The target is a cyclic nucleotide-binding domain-containing protein from Chryseobacterium.

Target sequence: MQIPDIKSFLHTAPHLFREVQYPAKKVLLEEGQVSANMFLVKSGALREYFYKDGKELTLEFITENQAVASFDSFVNGTPSDFLIETLEPSVVYELHYKAFRQLLENPGFQQTFNTLFYKRFSEISKRLMSFIKDSPQERYKQLLKKRPEILLRFPQHYIASYLGITSVSLSRIRNRR

Starting minibinder: RRRFSPDQGRFFFTLFTAAFFRLAALAEIIIERRRRRKKKGDDGDDDEDNKDRFDRVMALAKKLFEFLSFFLSLLMKS

Computed backbone of the complex, before any changes:
């Protein structure tokens, strides 16, 4: 059975989304800020990350046709523990919380969102377990298998941060056979 | 009051089960890794900082909790 994706609602209810262009390296959500929006990427790329002891620790890359929010902040109005920043010039659709709540009253949207929510939850769970159980080589191998495009798209520094290793270690792993 | 659809109930159960097992596994593995570090001493692992890895694991666990709390709030309103 076909379920409308989030992009189909851009055409059905375009007034609920705001299209915005951002330059590279624009911080869309600061740590401690309350998030008012979910971001859907039309073109470009975003990074979700946090600071610890002066270091940026990258949690996720968000590319075309994907969405991101600092979810507790977005839903409950709490200060965000996470930052969201553009990695390249980007065009995003901003969906304000009130508009998101309005869309949730639509059964088709709710069903689509529930499906995507479960998939996202599963992906985060697997990533968490990978940091616990897998070696750096295994994490790199899984990234190469599942999302090879980001290895070519983003600077090694961000890839290394995403994998939880140093740039030197990433270069060493990439040079292994 | 509206009834939960069978699909929503299954989705909720799957989310709770996955979150619980993942968080429990996290705690056990972090504790076991600390014990292994103590026994073997500092191996000079150049691939990752154990503190940074712990912080990433905790951040991912927090995101899982946020997702679960939101989904539960949707079920409570229906």
């Amino acid at each position: 059975m076909q379920i409308p994706d989030i992009k189909s609602f851009l055409h059905t209810a375009p007034h609920l989304f705001r299209e915005v262009q951002y330059p590279a390296k624009k911080v869309l959500l600061e740590e401690g800020q309350v998030s008012a929006n979910m971001f859907l990427v039309k073109s470009g790329a975003l990074r979700e990350y946090f600071y610890k002891d002066g270091k940026e620790l990258t949690l996720e890359f968000i590319t075309e046709n994907q969405a991101v929010a600092s979810f507790d902040s977005f839903v409950n109005g709490t200060p965000s523990d996470f930052l969201i920043e553009t990695l390249e010039p980007s065009v995003v659709y901003e969906l304000h919380y009130k508009a998101f709540r309005q869309l949730l009253e639509n059964p088709g949207f709710q069903q689509t969102f529930n499906t995507l929510f479960y998939k996202r939850f599963s992906e985060i769970s697997k990533r968490l377990m990978s940091f616990i159980k897998d070696s750096p080589q295994e994490r790199y191998k899984q990234l190469l298998k599942k999302r090879p495009e980001i290895l070519l798209r983003f600077p090694q520094h961000y890839i290394a941060s995403y994998l939880g290793i140093t740039s030197v270690s990433l270069s060493r792993i990439r040079n292994r056979r | 009051r509206r009834r939960f659809s069978p699909d929503q109930g299954r989705f909720f159960f799957t989310l709770f089960t996955a979150a619980f097992f993942r968080l429990a596994a996290l705690a056990e593995i972090i504790i076991e890794r600390r014990r292994r570090r103590k026994k073997k001493g500092d191996d000079g692992d150049d691939d990752e900082d154990n503190k940074d890895r712990f912080d990433r694991v905790m951040a991912l666990a927090k995101k899982l909790f946020e997702f679960l709390s939101f989904f539960l709030s949707l079920l409570m309103k229906s």

All structures and binding outcomes here are computed, and none has been measured experimentally.

## Mutant 1

True or false: mutating the binder's Gln8 to Arg, Glu66 to Phe and Phe67 to Trp leaves predicted binding about equal?

Result: True, so the starting sequence remains the working design. Position 8, on helix 1, makes no lasting contact either way. On helix 2, Phe66 removes a negative charge near target Asp72 and Asp81, while Trp67 gains target Phe113 but loses Phe121 and Ile124.

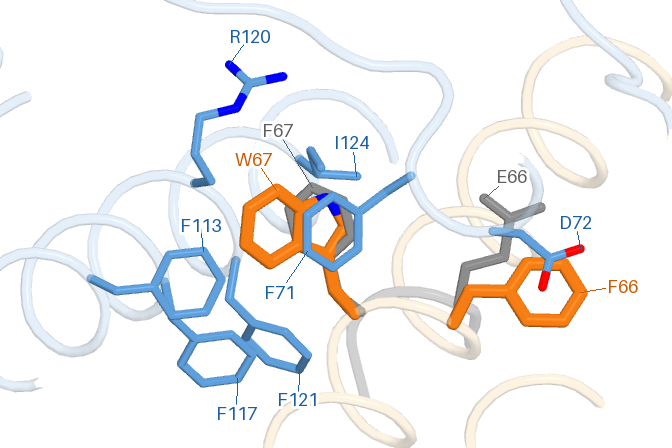
Binder Phe67 to Trp and Glu66 to Phe near target Asp72, Phe117 and Arg120, with old side chains gray, new ones orange and target residues blue. In every panel, a dashed line is a polar contact in that particular model; the text counts only contacts that most of the models share.

## Mutant 2

Do Arg56 to Met and Phe67 to Asp, both on helix 2, gain or lose affinity?

Result: They gain predicted affinity and enter the working design. Met56 gives up hydrogen bonds to the target's backbone but nestles against its hydrophobic Phe50, Leu59 and Phe131. Asp67 forms a salt bridge with target Arg120, which phenylalanine could only lean on. Either mutation may be responsible.

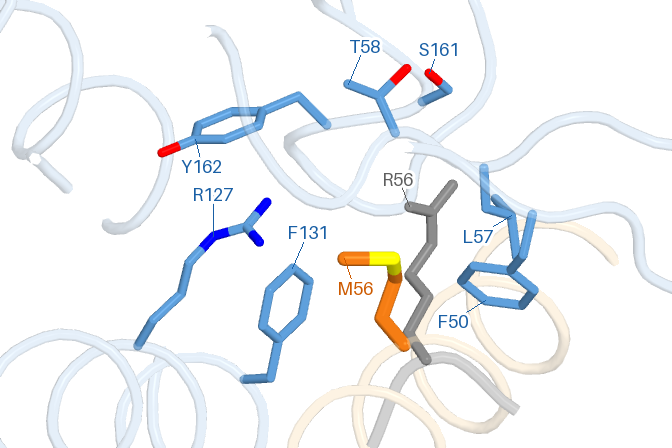
Binder Arg56 to Met near target Phe50, Leu57 and Phe131.

## Mutant 3

What is the verdict on Asp43 to Glu, in the loop, with Phe71 to Ile, on helix 2?

Result: No real predicted change, and neither is kept. Position 43 has no stable target contact. Ile71 loses target Asn114 but still meets Phe117, suggesting that a ring is optional here.

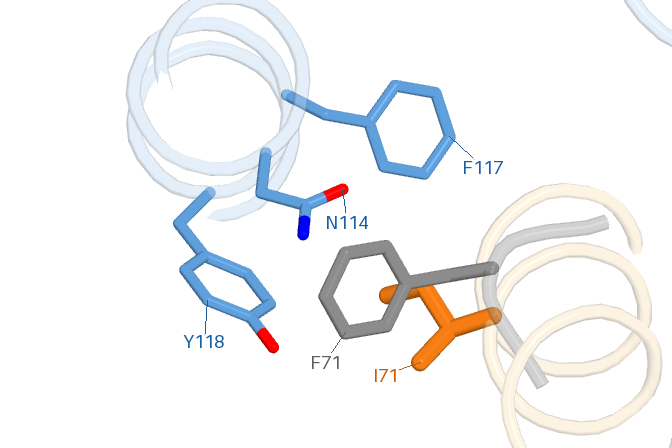
Binder Phe71 to Ile near target Asn114 and Phe117.

## Mutant 4

Are Asp49 to Ala, Lys63 to Leu and Leu64 to Met, all on helix 2, likely to harm binding?

Result: No, they are predicted neutral and are set aside. Ala49 loses hydrogen bonds to target Thr166 and Ser169. Leu63 forfeits a salt bridge with target Glu48 but removes a positive charge near Arg120, perhaps an even trade. Met64 retains most of leucine's contacts.

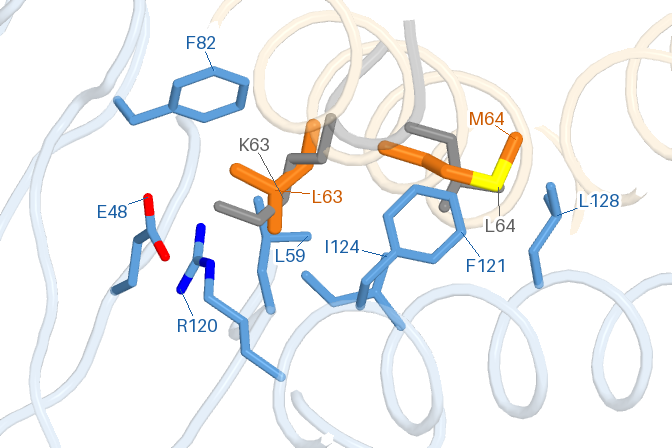
Binder Lys63 to Leu and Leu64 to Met near target Glu48, Phe82 and Phe121.

## Mutant 5

True or false: Ala18 to Val, Ile29 to Tyr and Ser73 to Gly leave binding about equal?

Result: False; predicted binding improves, and all three join the working design. On helix 1, Val18 reaches target Phe121 and Tyr29 reaches Ile132, where their smaller predecessors made no lasting contact. This added hydrophobic coverage plausibly helps. Position 73, on helix 2, stays out of the interface.

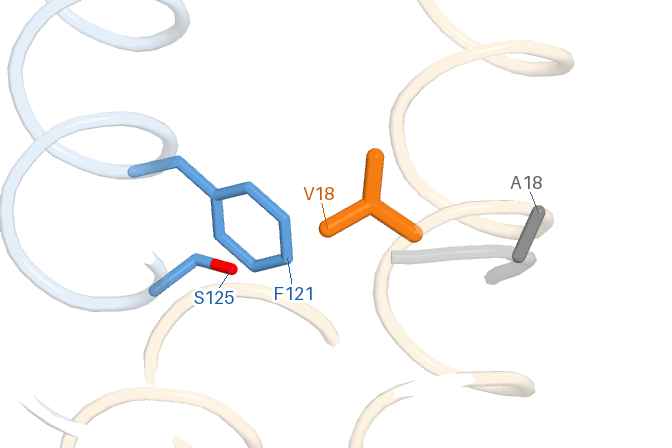
Binder Ala18 to Val near target Phe121 and Ser125, with the old binder overlaid on the new pose.

## Mutant 6

Does affinity rise or fall with Arg22 to Tyr, on helix 1, and Ala61 to Val, on helix 2?

Result: Predicted affinity falls, so both are dropped. Tyr22 loses arginine's hydrogen bond to target Ser125 and its contact with Met129, while Val61 still meets Leu128. Binder Thr14, Leu15 and Val18 also lose contacts, suggesting that helix 1 sits less snugly.

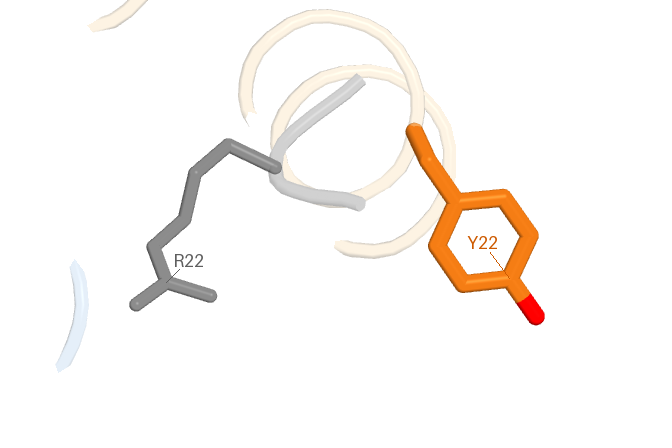
Binder Arg22 to Tyr, with the old binder overlaid on the new pose and no target residue near enough to draw.

## Mutant 7

What is the verdict on Leu26 to Ala, on helix 1, with Leu64 to Ala and Leu68 to Phe, on helix 2?

Result: Unfavorable, with weaker predicted binding; none is kept. Leu64 rests against target Phe121, Ile124 and Ser125, whereas alanine only grazes the first two, probably leaving a gap. Ala26 picks up target Leu128, and Phe68 loses a faint contact with Phe121.

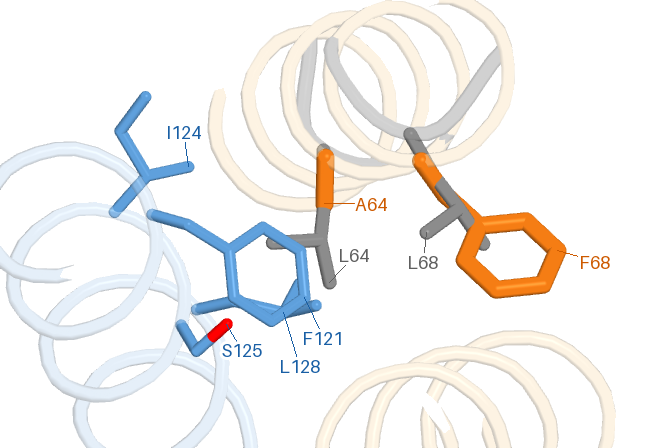
Binder Leu64 to Ala and Leu68 to Phe near target Phe121, Ile124 and Ser125.

## Mutant 8

Are Tyr29 to Met and Phe71 to Met likely to be harmful?

Result: Yes, predicted binding weakens, and the working design stands. Met29 only brushes target Ile132. Met71 keeps target Phe117 and loses Asn114, just as the tolerated isoleucine did, so losing the tyrosine is the likelier cause.

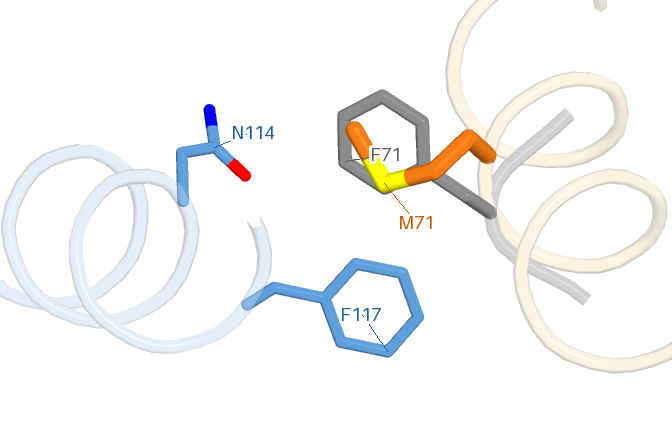
Binder Phe71 to Met near target Asn114 and Phe117.

## Mutant 9

True or false: Leu15 to Phe, on helix 1, with Leu60 to Trp and Leu64 to Val, on helix 2, leaves binding about equal?

Result: True in the prediction, and none is adopted. Phe15 keeps target Tyr118 and Phe121, Trp60 adds Ile124, and Val64 holds Phe121 and Ile124 while losing Ser125. These positions seem to accept hydrophobic side chains of differing size.

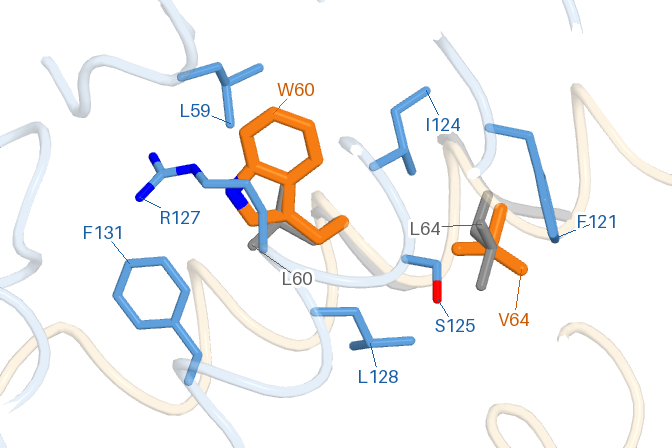
Binder Leu60 to Trp and Leu64 to Val near target Phe121, Ile124, Leu128 and Phe131.

## Mutant 10

Do Arg22 to Gln, Asp49 to Thr and Leu74 to Tyr gain or lose affinity?

Result: Neither is predicted, so the working design stays. Gln22 lies against target Ser125 and Leu128 without arginine's hydrogen bond, and Thr49 loses aspartate's hydrogen bonds. Tyr74, near the end of helix 2, may compensate by meeting target Leu104 and Phe113 and hydrogen-bonding to Asn114.

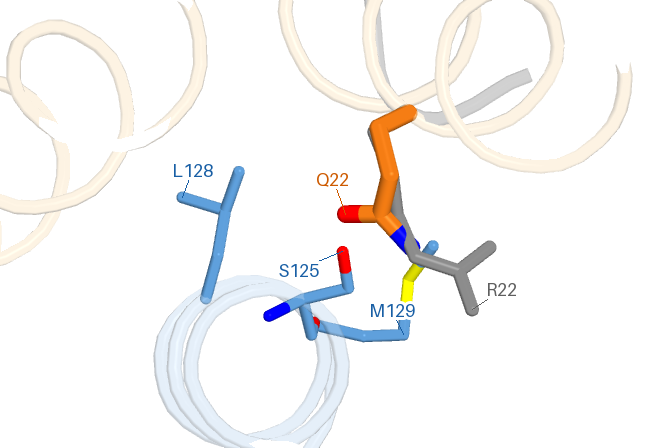
Binder Arg22 to Gln near target Ser125, Leu128 and Met129.

## Mutant 11

What is the verdict on Met56 to Gln, Lys63 to Phe and Phe70 to Met, all on helix 2?

Result: Predicted binding hardly changes, and none carries forward. Gln56 exchanges most of methionine's packing for hydrogen bonds to the backbone of target Thr58 and Ser161. Phe63 keeps lysine's packing without the salt bridge, and Met70 covers the same hydrophobic patch as phenylalanine.

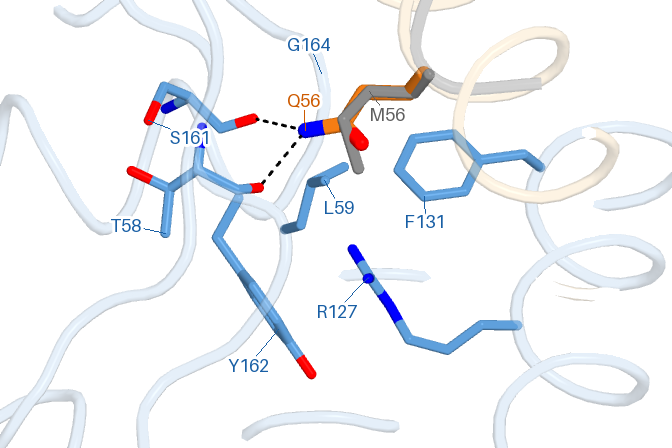
Binder Met56 to Gln near target Thr58, Phe131 and Ser161.

## Mutant 12

Are Lys62 to Arg, Glu66 to Gly and Phe71 to Ile, on helix 2, likely to hurt?

Result: No, they are predicted neutral and are not kept. Arg62 loses the salt bridge to target Asp81, while Gly66 removes a charge repelled by Asp72 and Asp81, so the effects may cancel. Ile71 again holds target Phe117.

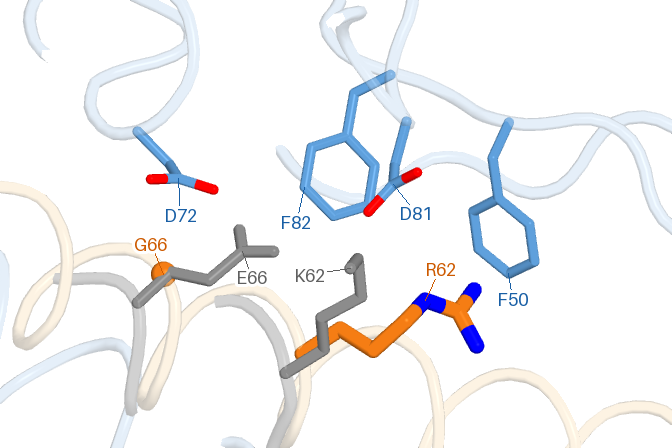
Binder Lys62 to Arg and Glu66 to Gly near target Asp72, Asp81 and Phe82.

## Mutant 13

True or false: Tyr29 to Asn with Asp49 to Glu leaves binding about equal?

Result: False; predicted binding is weaker, and both are dropped. Glu49 preserves aspartate's hydrogen bonds and adds another to target Thr166. Small, polar Asn29 scarcely reaches the hydrophobic target Ile132, again casting suspicion on the loss of tyrosine.

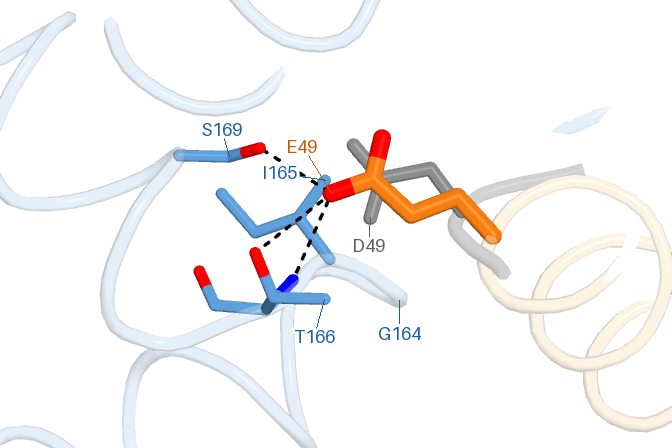
Binder Asp49 to Glu near target Ile165, Thr166 and Ser169.

## Mutant 14

Does affinity rise or fall with Ala25 to Trp, on helix 1, and Ala59 to Leu and Glu66 to Tyr, on helix 2?

Result: Predicted affinity falls, and the working design stands. Trp25 still meets target Met129, Leu59 adds Leu57 and Phe82, and Tyr66 hydrogen-bonds to Asp81. These contacts do not explain the decline, though binder Asp52, Asp55 and Met56 each lose a contact, hinting at crowding.

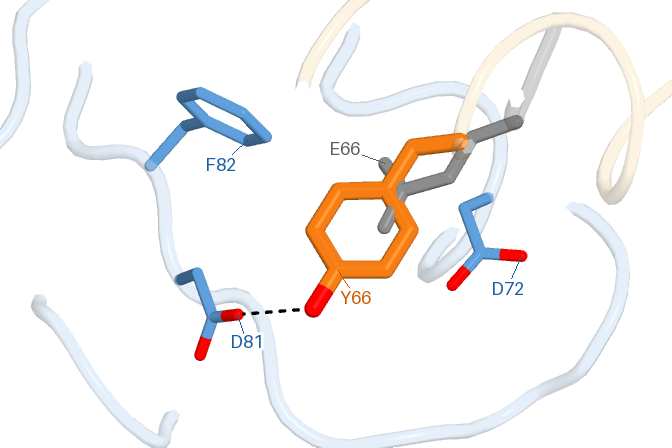
Binder Glu66 to Tyr near target Asp72, Asp81 and Phe82.

## Mutant 15

What is the verdict on Phe11 to Leu and Leu15 to Met, both on helix 1?

Result: Favorable, with stronger predicted binding, and both enter the working design. Leu11 settles against target Asn114 and Tyr118, which phenylalanine only skimmed. Met15 adds target Phe117 to Tyr118 and Phe121. Flexible aliphatic chains may fit this aromatic patch more closely.

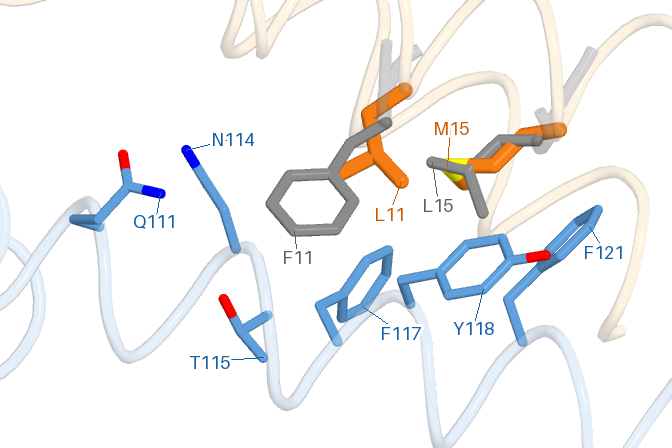
Binder Leu15 to Met and Phe11 to Leu near target Asn114, Phe117, Tyr118 and Phe121.

## Mutant 16

Are Arg22 to Lys, on helix 1, and Leu68 to Lys, on helix 2, likely to be harmful?

Result: Yes, predicted binding is far weaker, and neither is kept. Lys22 loses the hydrogen bond to target Ser125, but so did the tolerated glutamine. Lys68, like leucine, just grazes target Phe121. A charge beside that hydrophobic surface may be costly, but the contacts do not explain so large a drop.

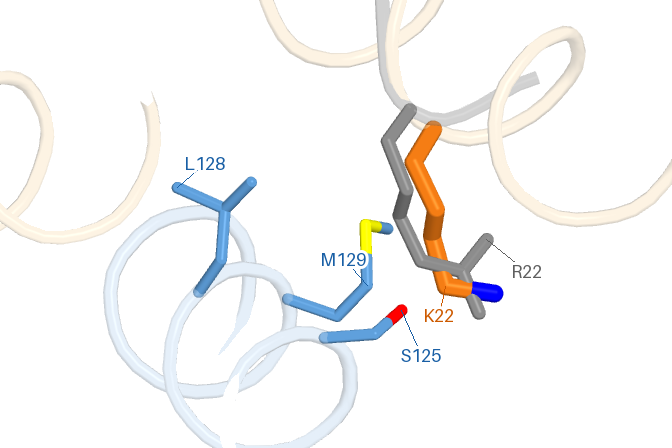
Binder Arg22 to Lys near target Ser125, Leu128 and Met129.

## What the target wants

The best design is mutant 15, predicted to bind far better than the start: RRRFSPDQGRLFFTMFTVAFFRLAALAEYIIERRRRRKKKGDDGDDDEDNKDRFDMVMALAKKLFEDLSFFLGLLMKS

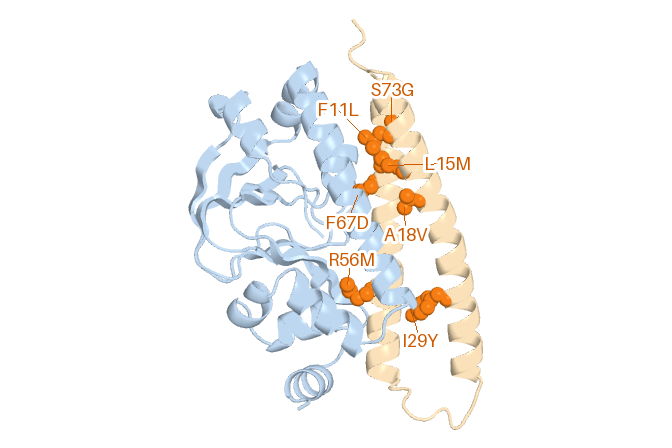
The final complex, with the target pale blue, the binder pale orange and side chains that differ from the start as orange spheres.

The predictions favor hydrophobic coverage of the target helix running from Asn114 to Ile132. The binder supplies it with Leu11, Met15, Val18 and Tyr29 on helix 1, and Val57, Leu60, Leu64, Phe70 and Phe71 on helix 2. Positions 60, 64, 70 and 71 accept some hydrophobic alternatives.

They also favor binder Met56 against target Phe50 and Phe131, together with an acidic residue at 67 facing target Arg120. Binder Arg22 hydrogen-bonds to target Ser125, although glutamine is tolerated. The polar contacts of binder Asp49, Lys62 and Lys63 appear replaceable.

The predictions argue against replacing binder Tyr29 with smaller residues, shrinking Leu64 to alanine, combining Tyr22 with Val61, enlarging positions 25, 59 and 66 together, and especially placing lysines at both 22 and 68. Each of these was tried in a combination, so the blame on any single position remains an inference.